Biochemist: How does a binder grip a mostly greasy, helical surface with charged and polar groups around its rim? That is the problem at this site on an MPN domain-containing protein from Spirochaetota, and the binder is a nanobody.

The target sequence: MTLSVCMMMTMYPTVYFNTTGAIMKEKELQKLKKDALIMLLKEKMTASKPNDIVTYVKNNVVFDWNVENLILVILNASSQILSTEIISIGTINKSLVSIPYIFRQIFLCPKSYAFVLLHNHPSGNINPSDEDNQITRKLKESSNLMGIEMVDHIIITELDYYSYNSNAQM

The starting nanobody: QVQLVESGGGLVQAGGSLRLSCAASGSISFIDYMGWYRQAPGKQRDFLAVISREGNARYADSVKGRFTISRDNAKNTAYLQMNSLKVEDTAVYYCAAIQLTPDGDVYWGQGTQVTVSS

Backbone model:
Amino acid sequence: MTLSVCMMMTMYPTVYFNTTGAIMKEKELQKLKKDALIMLLKEKMTASKPNDIVTYVKNNVVFDWNVENLILVILNASSQILSTEIISIGTINKSLVSIPYIFRQIFLCPKSYAFVLLHNHPSGNINPSDEDNQITRKLKESSNLMGIEMVDHIIITELDYYSYNSNAQM
Amino acid sequence: QVQLVESGGGLVQAGGSLRLSCAASGSISFIDYMGWYRQAPGKQRDFLAVISREGNARYADSVKGRFTISRDNAKNTAYLQMNSLKVEDTAVYYCAAIQLTPDGDVYWGQGTQVTVSS
């Protein structure tokens, strides 16, 4: 069973088991707790500006630059990154189907407060499309309704990025 | 068609408590989220709290610790327990039923007045 950082944070207060459910020896459990703490420390990064998010994603999320990837970054109230998740892979119609999934992941993440949406343009063009603008508008409206801060939408390429927030487009 | 009716509003002294209810009815099979909002005269509608079907709740910072949202899925009803009320809490309180499907909508109630006197 593959666990996200948010899922691991949820599990440590209450449950001792591995991916198979087998009861663990005390020494193995102590190692798992230590490894989980190290993982949490590595993932706690304060994201005070768009470049912080872009750098984090490029260094910590593995994806194919030749296709469009939609990436969700969940933040706590102190702007620390709690998790990242690839929401969609391949050409996306920016349909409303992705919005329910985004909010479910945020609600499942303990201490979540805000999020950043990213996607790459394989073409190398950082400019938003009309579809990018539409999904950004709808997601921002939904975030206000749900009491969750949408901090930014960032379009990335291997060389550059476009931040909606920095360009006063949200 | 989904219809929401808020109840439980009224006049209360500062420091007091009120419990609001919001009953959803009509052609509904499933409500993903229910939420509470308020609007004071001349101001925009403010988010207060939202709760998922699973019972996971989120609150605005201004009401954390004083307000508690809950829901009864069998009755399609949400509740807002408001404690330690302040004059600044005076507003019309609105309930919403929120469906996050491609065809889903946000359904609003008519609002209920809450007035907190000093």

Numbering runs sequentially along each chain, with no antibody scheme. Where do the two meet?

Structural biologist: All structures and binding effects here are model predictions, not experimental findings. The target presents Phe103, Arg104 and Phe107 on one helical stretch and Leu145 and Met146 on another. The nanobody's Tyr33, Val50, Ile98 and Leu100 gather around Met146, while its CDR2 lies along Phe107. Its framework contributes too, with Tyr37 and Trp108 against target Leu145. This design is our initial reference.

Biochemist: What happens with D32E in CDR1 and R58T in CDR2?

Structural biologist: That mutant comes out far behind in the prediction, with no reliable binding geometry. Binder Asp32 has no lasting contact, but Arg58 lies against target Phe107 and Ile148 and hydrogen-bonds to Ser112, including its backbone. Threonine is probably too short to do both jobs, though the mutations are not separated.

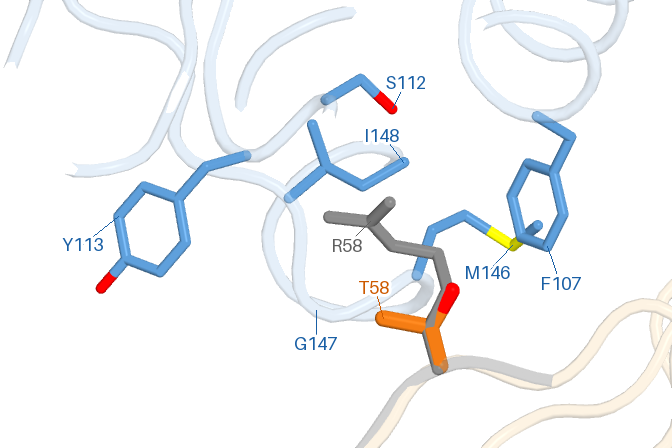
R58T overlaid on the reference pose near target Phe107, Ser112 and Ile148, with the old side chain gray, the new one orange and target residues blue. These views use one predicted model apiece and draw its polar contacts as dashes; some don't hold up in repeat predictions, and the text doesn't count them.

Biochemist: And T101I, in CDR3?

Structural biologist: It falls far behind, and the model cannot place it with confidence. Binder Thr101 only grazes target Pro100, so the contacts don't explain so large an effect.

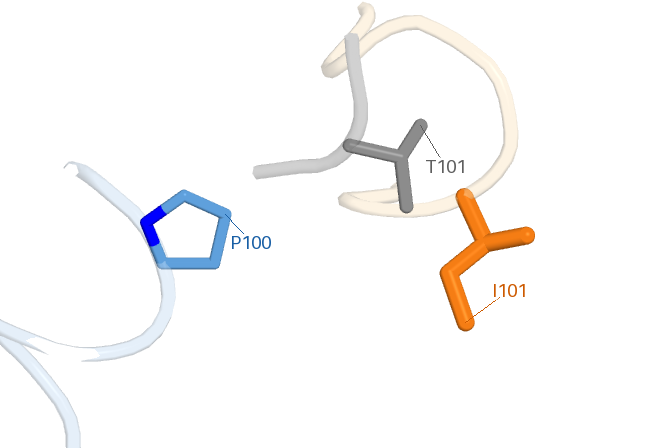
T101I overlaid on the reference pose beside target Pro100.

Biochemist: How about Y33L, S52D, R58A and L100S, spread over all three CDRs?

Structural biologist: The prediction puts them far behind, without a dependable pose. In the reference, Tyr33 covers target Phe107 and Met146, Ser52 brushes Phe107, and Leu100 rests on Pro100, Phe103 and Met146. The mutant trims nonpolar surface, puts a charge near an aromatic ring and removes Arg58's hydrogen-bonding group. Any of these could matter.

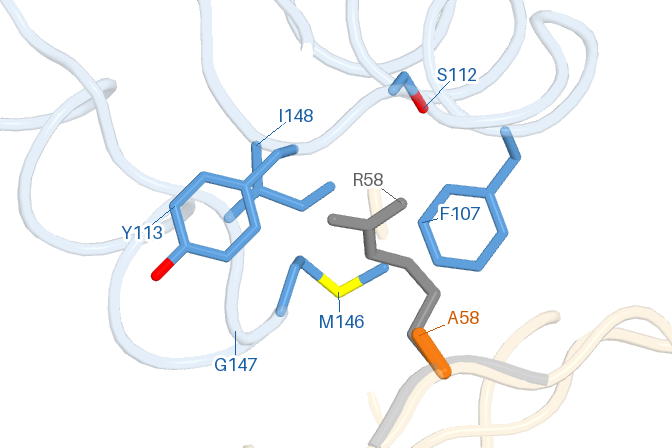
R58A overlaid on the reference pose near target Phe107, Ser112 and Ile148.

Biochemist: What do T101G and G104V do in CDR3?

Structural biologist: The pair comes out ahead in the prediction and becomes the reference. Binder Gly101 skims target Ile99 as well as Pro100. Val104 lightly touches target Ser142 and Leu145, where glycine made no stable contact. Moving the glycine may let the loop settle differently, but the contacts are faint and neither mutation can take the credit alone.

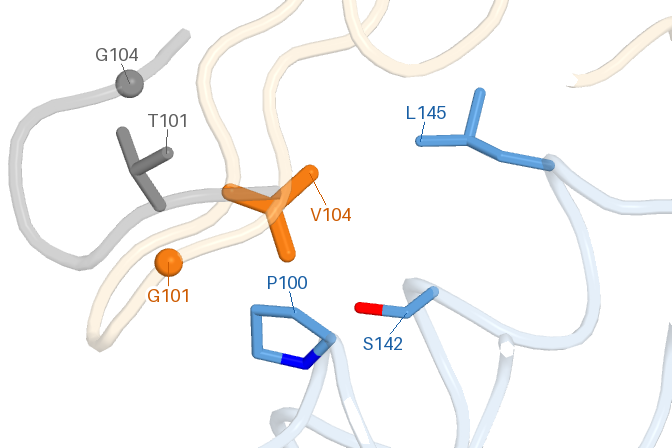
T101G and G104V with target Pro100, Ser142 and Leu145.

Biochemist: Suppose CDR2 takes R58F.

Structural biologist: That mutant lands far behind, with no trustworthy pose. Phenylalanine could in principle pack against target Phe107 and Ile148, but its ring cannot supply arginine's hydrogen bonds to Ser112. Since this is the only mutation, I infer that nonpolar bulk is not enough here.

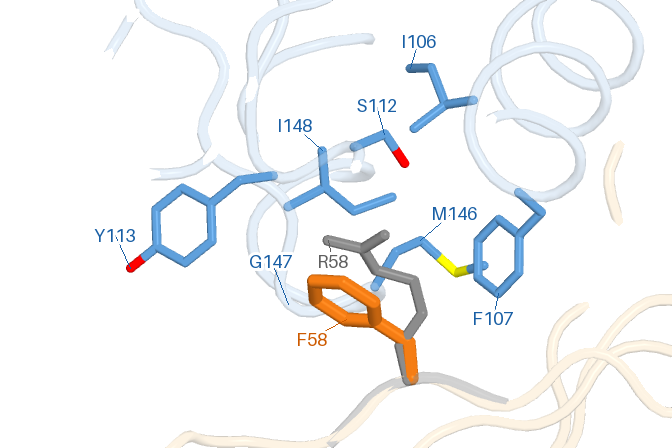
R58F overlaid on the reference pose near target Phe107, Ser112 and Ile148.

Biochemist: And N56L, in the same loop?

Structural biologist: It comes out ahead in the prediction, so Leu56 joins Gly101 and Val104 in the reference. Both asparagine and leucine lie against target Phe107. Leucine probably suits that ring better because it can be buried without stripping water from an amide. In this reference, binder Val104 also rests against target Ile99.

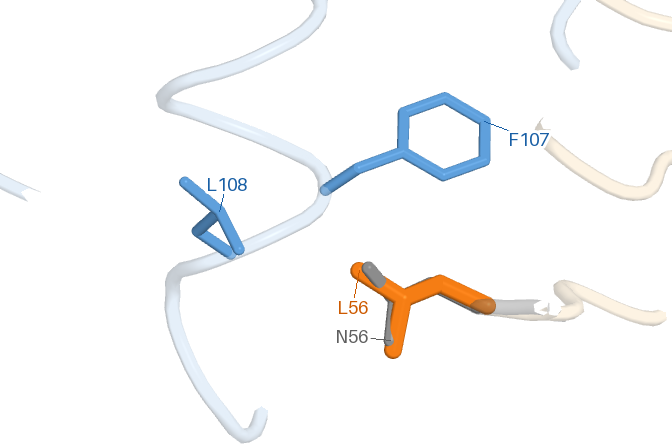
N56L beside target Phe107 and Leu108.

Biochemist: What about Y33L in CDR1, with I98F, P102F and V104L in CDR3?

Structural biologist: Together they finish far behind. Binder Leu33 keeps tyrosine's partners, Phe98 adds target Leu145 to Met146, Phe102 just reaches Pro100, and Leu104 moves from Ile99 to Met146. Binder Leu100 gains packing and a backbone hydrogen bond with target Arg104. But CDR2 loses Glu54's salt bridge to that arginine, Val50's contact with Met146 and Leu56's with Phe107. The bulkier CDR3 may gain its contacts at CDR2's expense.

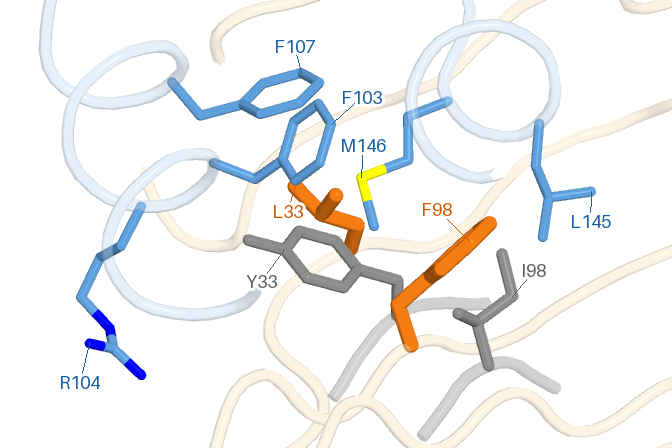
Y33L and I98F with target Phe107, Leu145 and Met146.

Biochemist: Take Y33F and I98V, which remove just a hydroxyl and one carbon.

Structural biologist: The mutant comes out behind in the prediction. Binder Phe33 still covers target Phe107 and Met146, and Val98 touches Leu145 as well as Met146. The backbone of binder Pro102 gains a hydrogen bond to target Lys138, while Val104 leaves Ile99. These mixed changes give no clear cause.

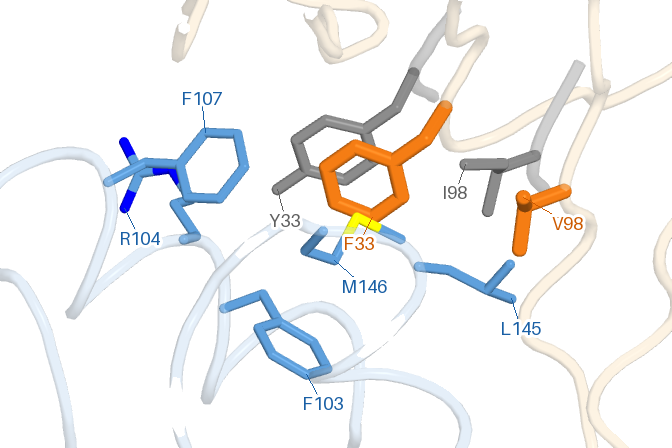
Y33F and I98V near target Phe107, Leu145 and Met146.

Biochemist: And Y33F with L56F in CDR2 and P102W and V104I in CDR3?

Structural biologist: That set also trails the reference. Binder Phe33 and Ile104 keep their predecessors' partners, Trp102 reaches target Lys94, and Ile98 gains Leu145. Phe56, however, sits on target Leu108 instead of Phe107. Leaving that ring may be costly, but so may losing the tyrosine hydroxyl, a change shared with the previous mutant.

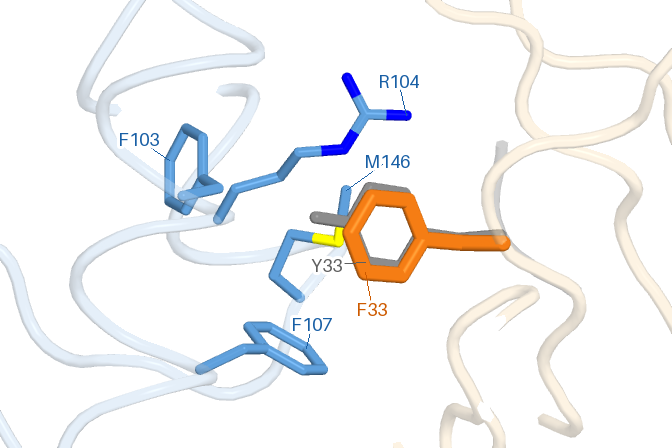
Y33F near target Phe103, Arg104, Phe107 and Met146.

Biochemist: How do Y33A in CDR1 and V106M in CDR3 fare?

Structural biologist: They come out far behind, and the pose is uncertain. Alanine removes the binder's ring over target Phe107 and Met146, plausibly leaving a hollow. Methionine also replaces the compact valine against target Leu145 with a long, flexible chain, so the blame cannot be divided.

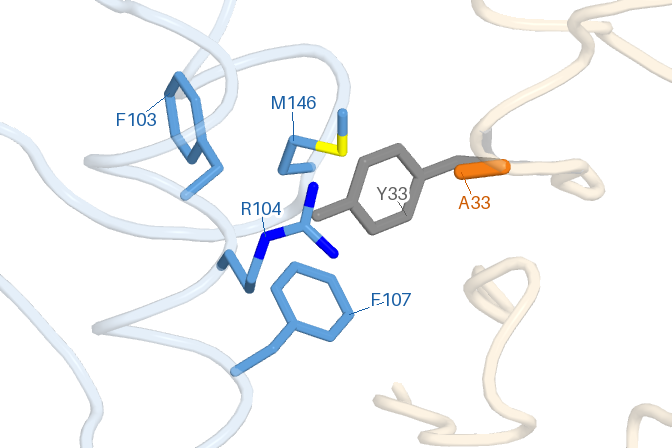
Y33A overlaid on the reference pose near target Phe107 and Met146.

Biochemist: What of E54D in CDR2 with L100N in CDR3?

Structural biologist: The prediction leaves this pair far behind, with no convincing placement. Binder Glu54 pairs with target Arg104, and aspartate keeps the charge with less reach. Leu100 lies on target Pro100 and Met146, where an amide would find little to hydrogen-bond with. Chemistry makes me suspect L100N more.

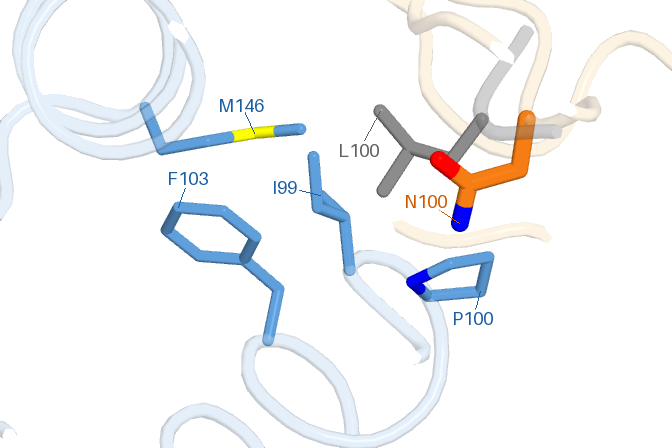
L100N overlaid on the reference pose near target Pro100, Phe103 and Met146.

Biochemist: Now D32N and R58K, with the reversions L56N and G101T?

Structural biologist: This mutant is far behind too. Yet binder Lys58 keeps arginine's packing and its hydrogen bonds to target Ser112, as a long, positive donor might. Asn32 stays out of contact, Asn56 still meets Phe107 and Thr101 grazes Pro100. Binder Ile98 gains target Leu145, while Val104 loses Ile99. Undoing earlier gains probably contributes, so lysine's own cost is unknown.

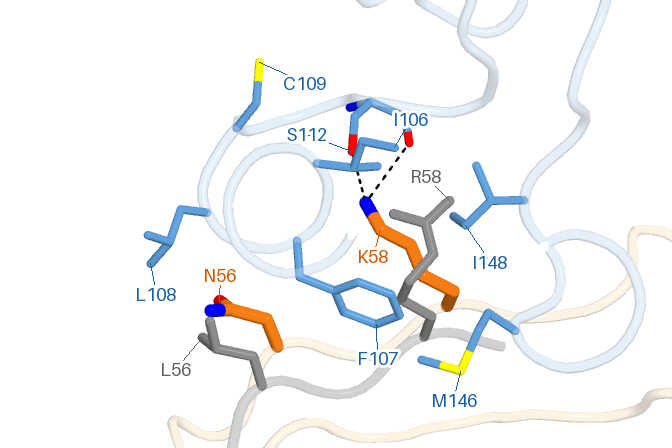
R58K and L56N with target Phe107, Leu108, Ser112 and Ile148.

Biochemist: What does R53S do in CDR2?

Structural biologist: It comes out about level in the prediction, and the reference stays. Neither side chain holds a contact with the target, which fits the indifference to size and charge.

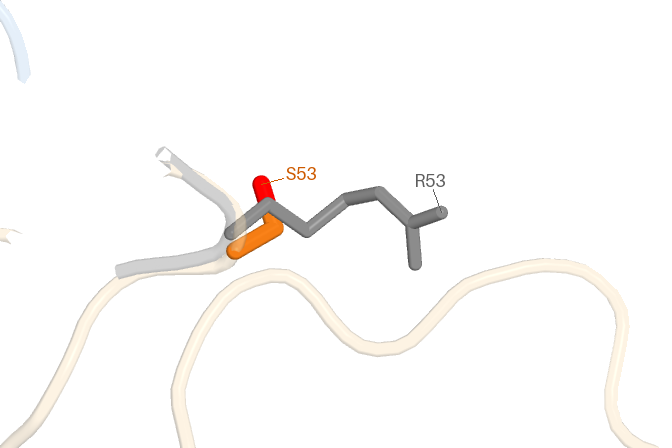
R53S, with no target residue near enough to be drawn.

Biochemist: And Y33F combined with R58E?

Structural biologist: That drops far behind, without a credible pose. Other mutants carrying binder Phe33 still dock, which points toward Glu58. Its carboxylate reverses the charge and cannot donate hydrogen bonds to target Ser112 as arginine can.

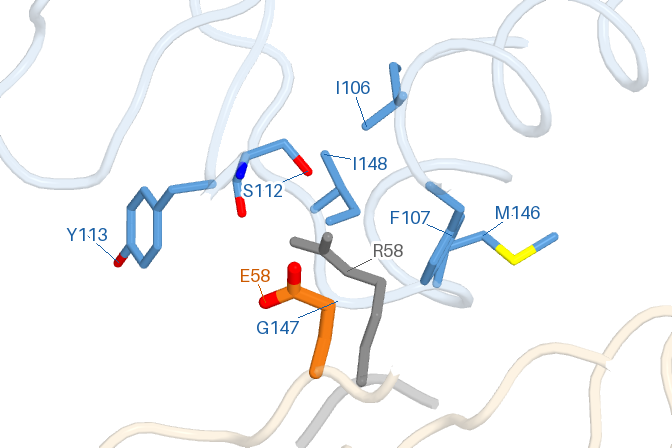
R58E near target Phe107, Ser112 and Ile148.

Biochemist: What about E54D by itself?

Structural biologist: The prediction is essentially a tie, so the reference is unchanged. Binder Asp54 keeps the salt bridge to target Arg104, and either acid seems long enough. That strengthens the case against L100N in the earlier pair.

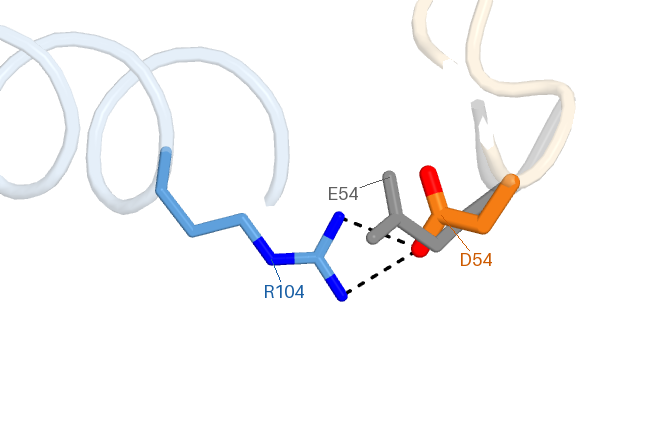
E54D with target Arg104.

Biochemist: How does L56N do alongside V104L?

Structural biologist: It comes out behind. Binder Leu104 spreads from target Ile99 onto Pro100, Ser142 and Met146. Binder Asp61 gains a hydrogen bond to target Tyr113, Ile98 meets Leu145, and Leu100 meets Arg104. But Asn56 leaves Phe107, Val50 leaves Met146, and Glu54's salt bridge breaks. CDR2 also pulls away in the other Leu104 mutant, so leucine there may shift the binder, though it never appears alone.

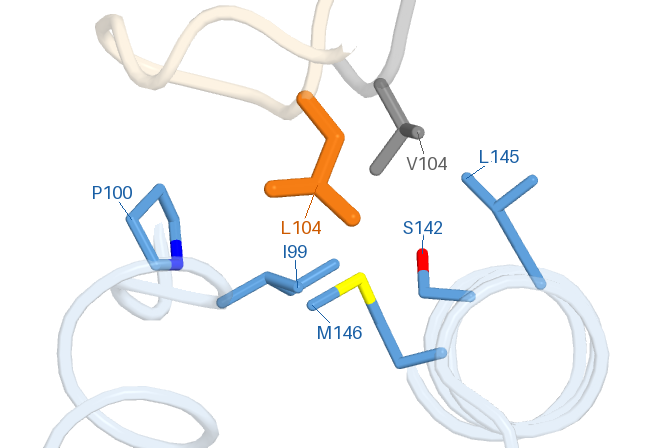
V104L among target Ile99, Pro100, Ser142 and Met146.

Biochemist: And F30G in CDR1, R53S and E54D in CDR2, and V104T in CDR3?

Structural biologist: This mutant comes out ahead in the prediction, and all four mutations enter the reference. Binder Thr104, about the size of valine, trades packing on target Ile99 for a hydrogen bond to Ser142. Positions 30 and 53 of the binder remain out of contact, and Asp54 holds the salt bridge. Binder Asp61 gains a hydrogen bond to target Tyr113, Pro102's backbone bonds to Lys138, and Ile98 meets Leu145. R53S and E54D are each neutral alone, so threonine is an appealing explanation, but F30G or the combination could contribute.

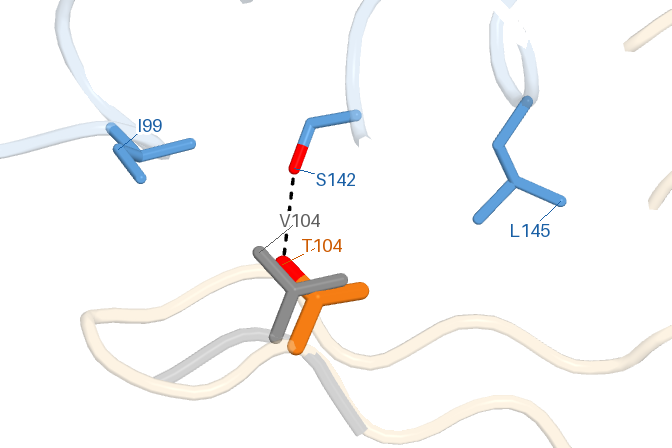
V104T with target Ile99, Ser142 and Leu145.

Biochemist: What happens with Y33K, V50I, D54W and I98W, across the three CDRs?

Structural biologist: They end up far behind, with no well-defined pose. Binder Lys33 would bring a charge to target Phe107 and Met146, and Trp54 cannot form the salt bridge to Arg104. Ile50 and Trp98 add bulk where smaller residues already meet Met146. Each is a plausible liability.

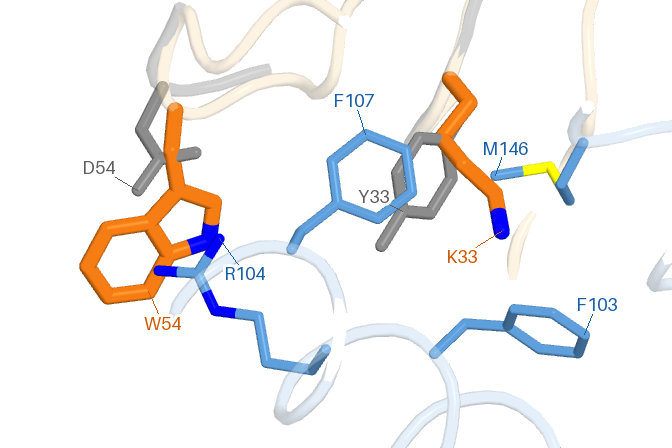
D54W and Y33K overlaid on the reference pose near target Arg104, Phe107 and Met146.

Biochemist: Which design is best overall?

Structural biologist: The one carrying F30G, R53S, E54D, N56L, T101G and G104T. It comes out far ahead of the start in the prediction, with a confidently modelled interface. Here its Leu56 touches target Leu108 as well as Phe107, and its Asp103 forms a salt bridge with target Lys138.

Its sequence: QVQLVESGGGLVQAGGSLRLSCAASGSISGIDYMGWYRQAPGKQRDFLAVISSDGLARYADSVKGRFTISRDNAKNTAYLQMNSLKVEDTAVYYCAAIQLGPDTDVYWGQGTQVTVSS

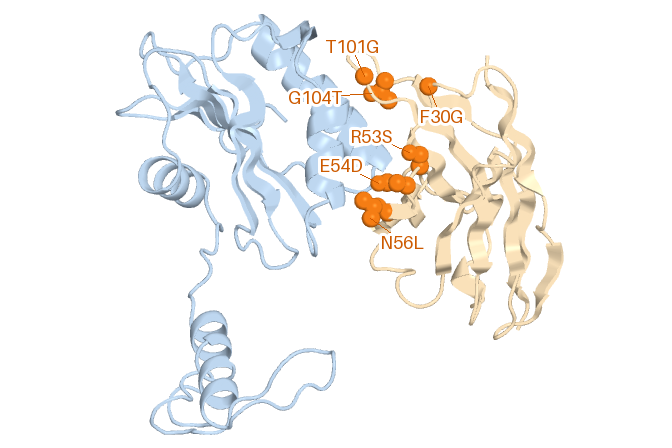
The whole final complex, with the target pale blue, the binder pale orange and side chains that differ from the start as orange spheres.

Biochemist: So what does this target want from a binder?

Structural biologist: The predictions favor close nonpolar cover of target Phe107, Leu145 and Met146. The binder supplies it through Tyr33, Val50, Leu56, Ile98, Leu100 and Val106, backed by framework Tyr37, Phe47 and Trp108. The gain from Leu56 is the one isolated by a single mutation, while the case for keeping Tyr33, Ile98 and Leu100 rests on combined mutants.

Around that core, they favor matched polar partners. Binder position 58 seems to need a long hydrogen-bond donor for target Ser112, with arginine the best supported. Either acid at 54 pairs with target Arg104. In CDR3, the best design has glycine at 101 and a compact threonine at 104 facing target Ser142.

They argue against short, aromatic or acidic residues at binder position 58, isoleucine at 101 and, less directly, polar residues at 100. They also caution against added CDR3 bulk, whose new contacts can come with a looser hold by CDR2.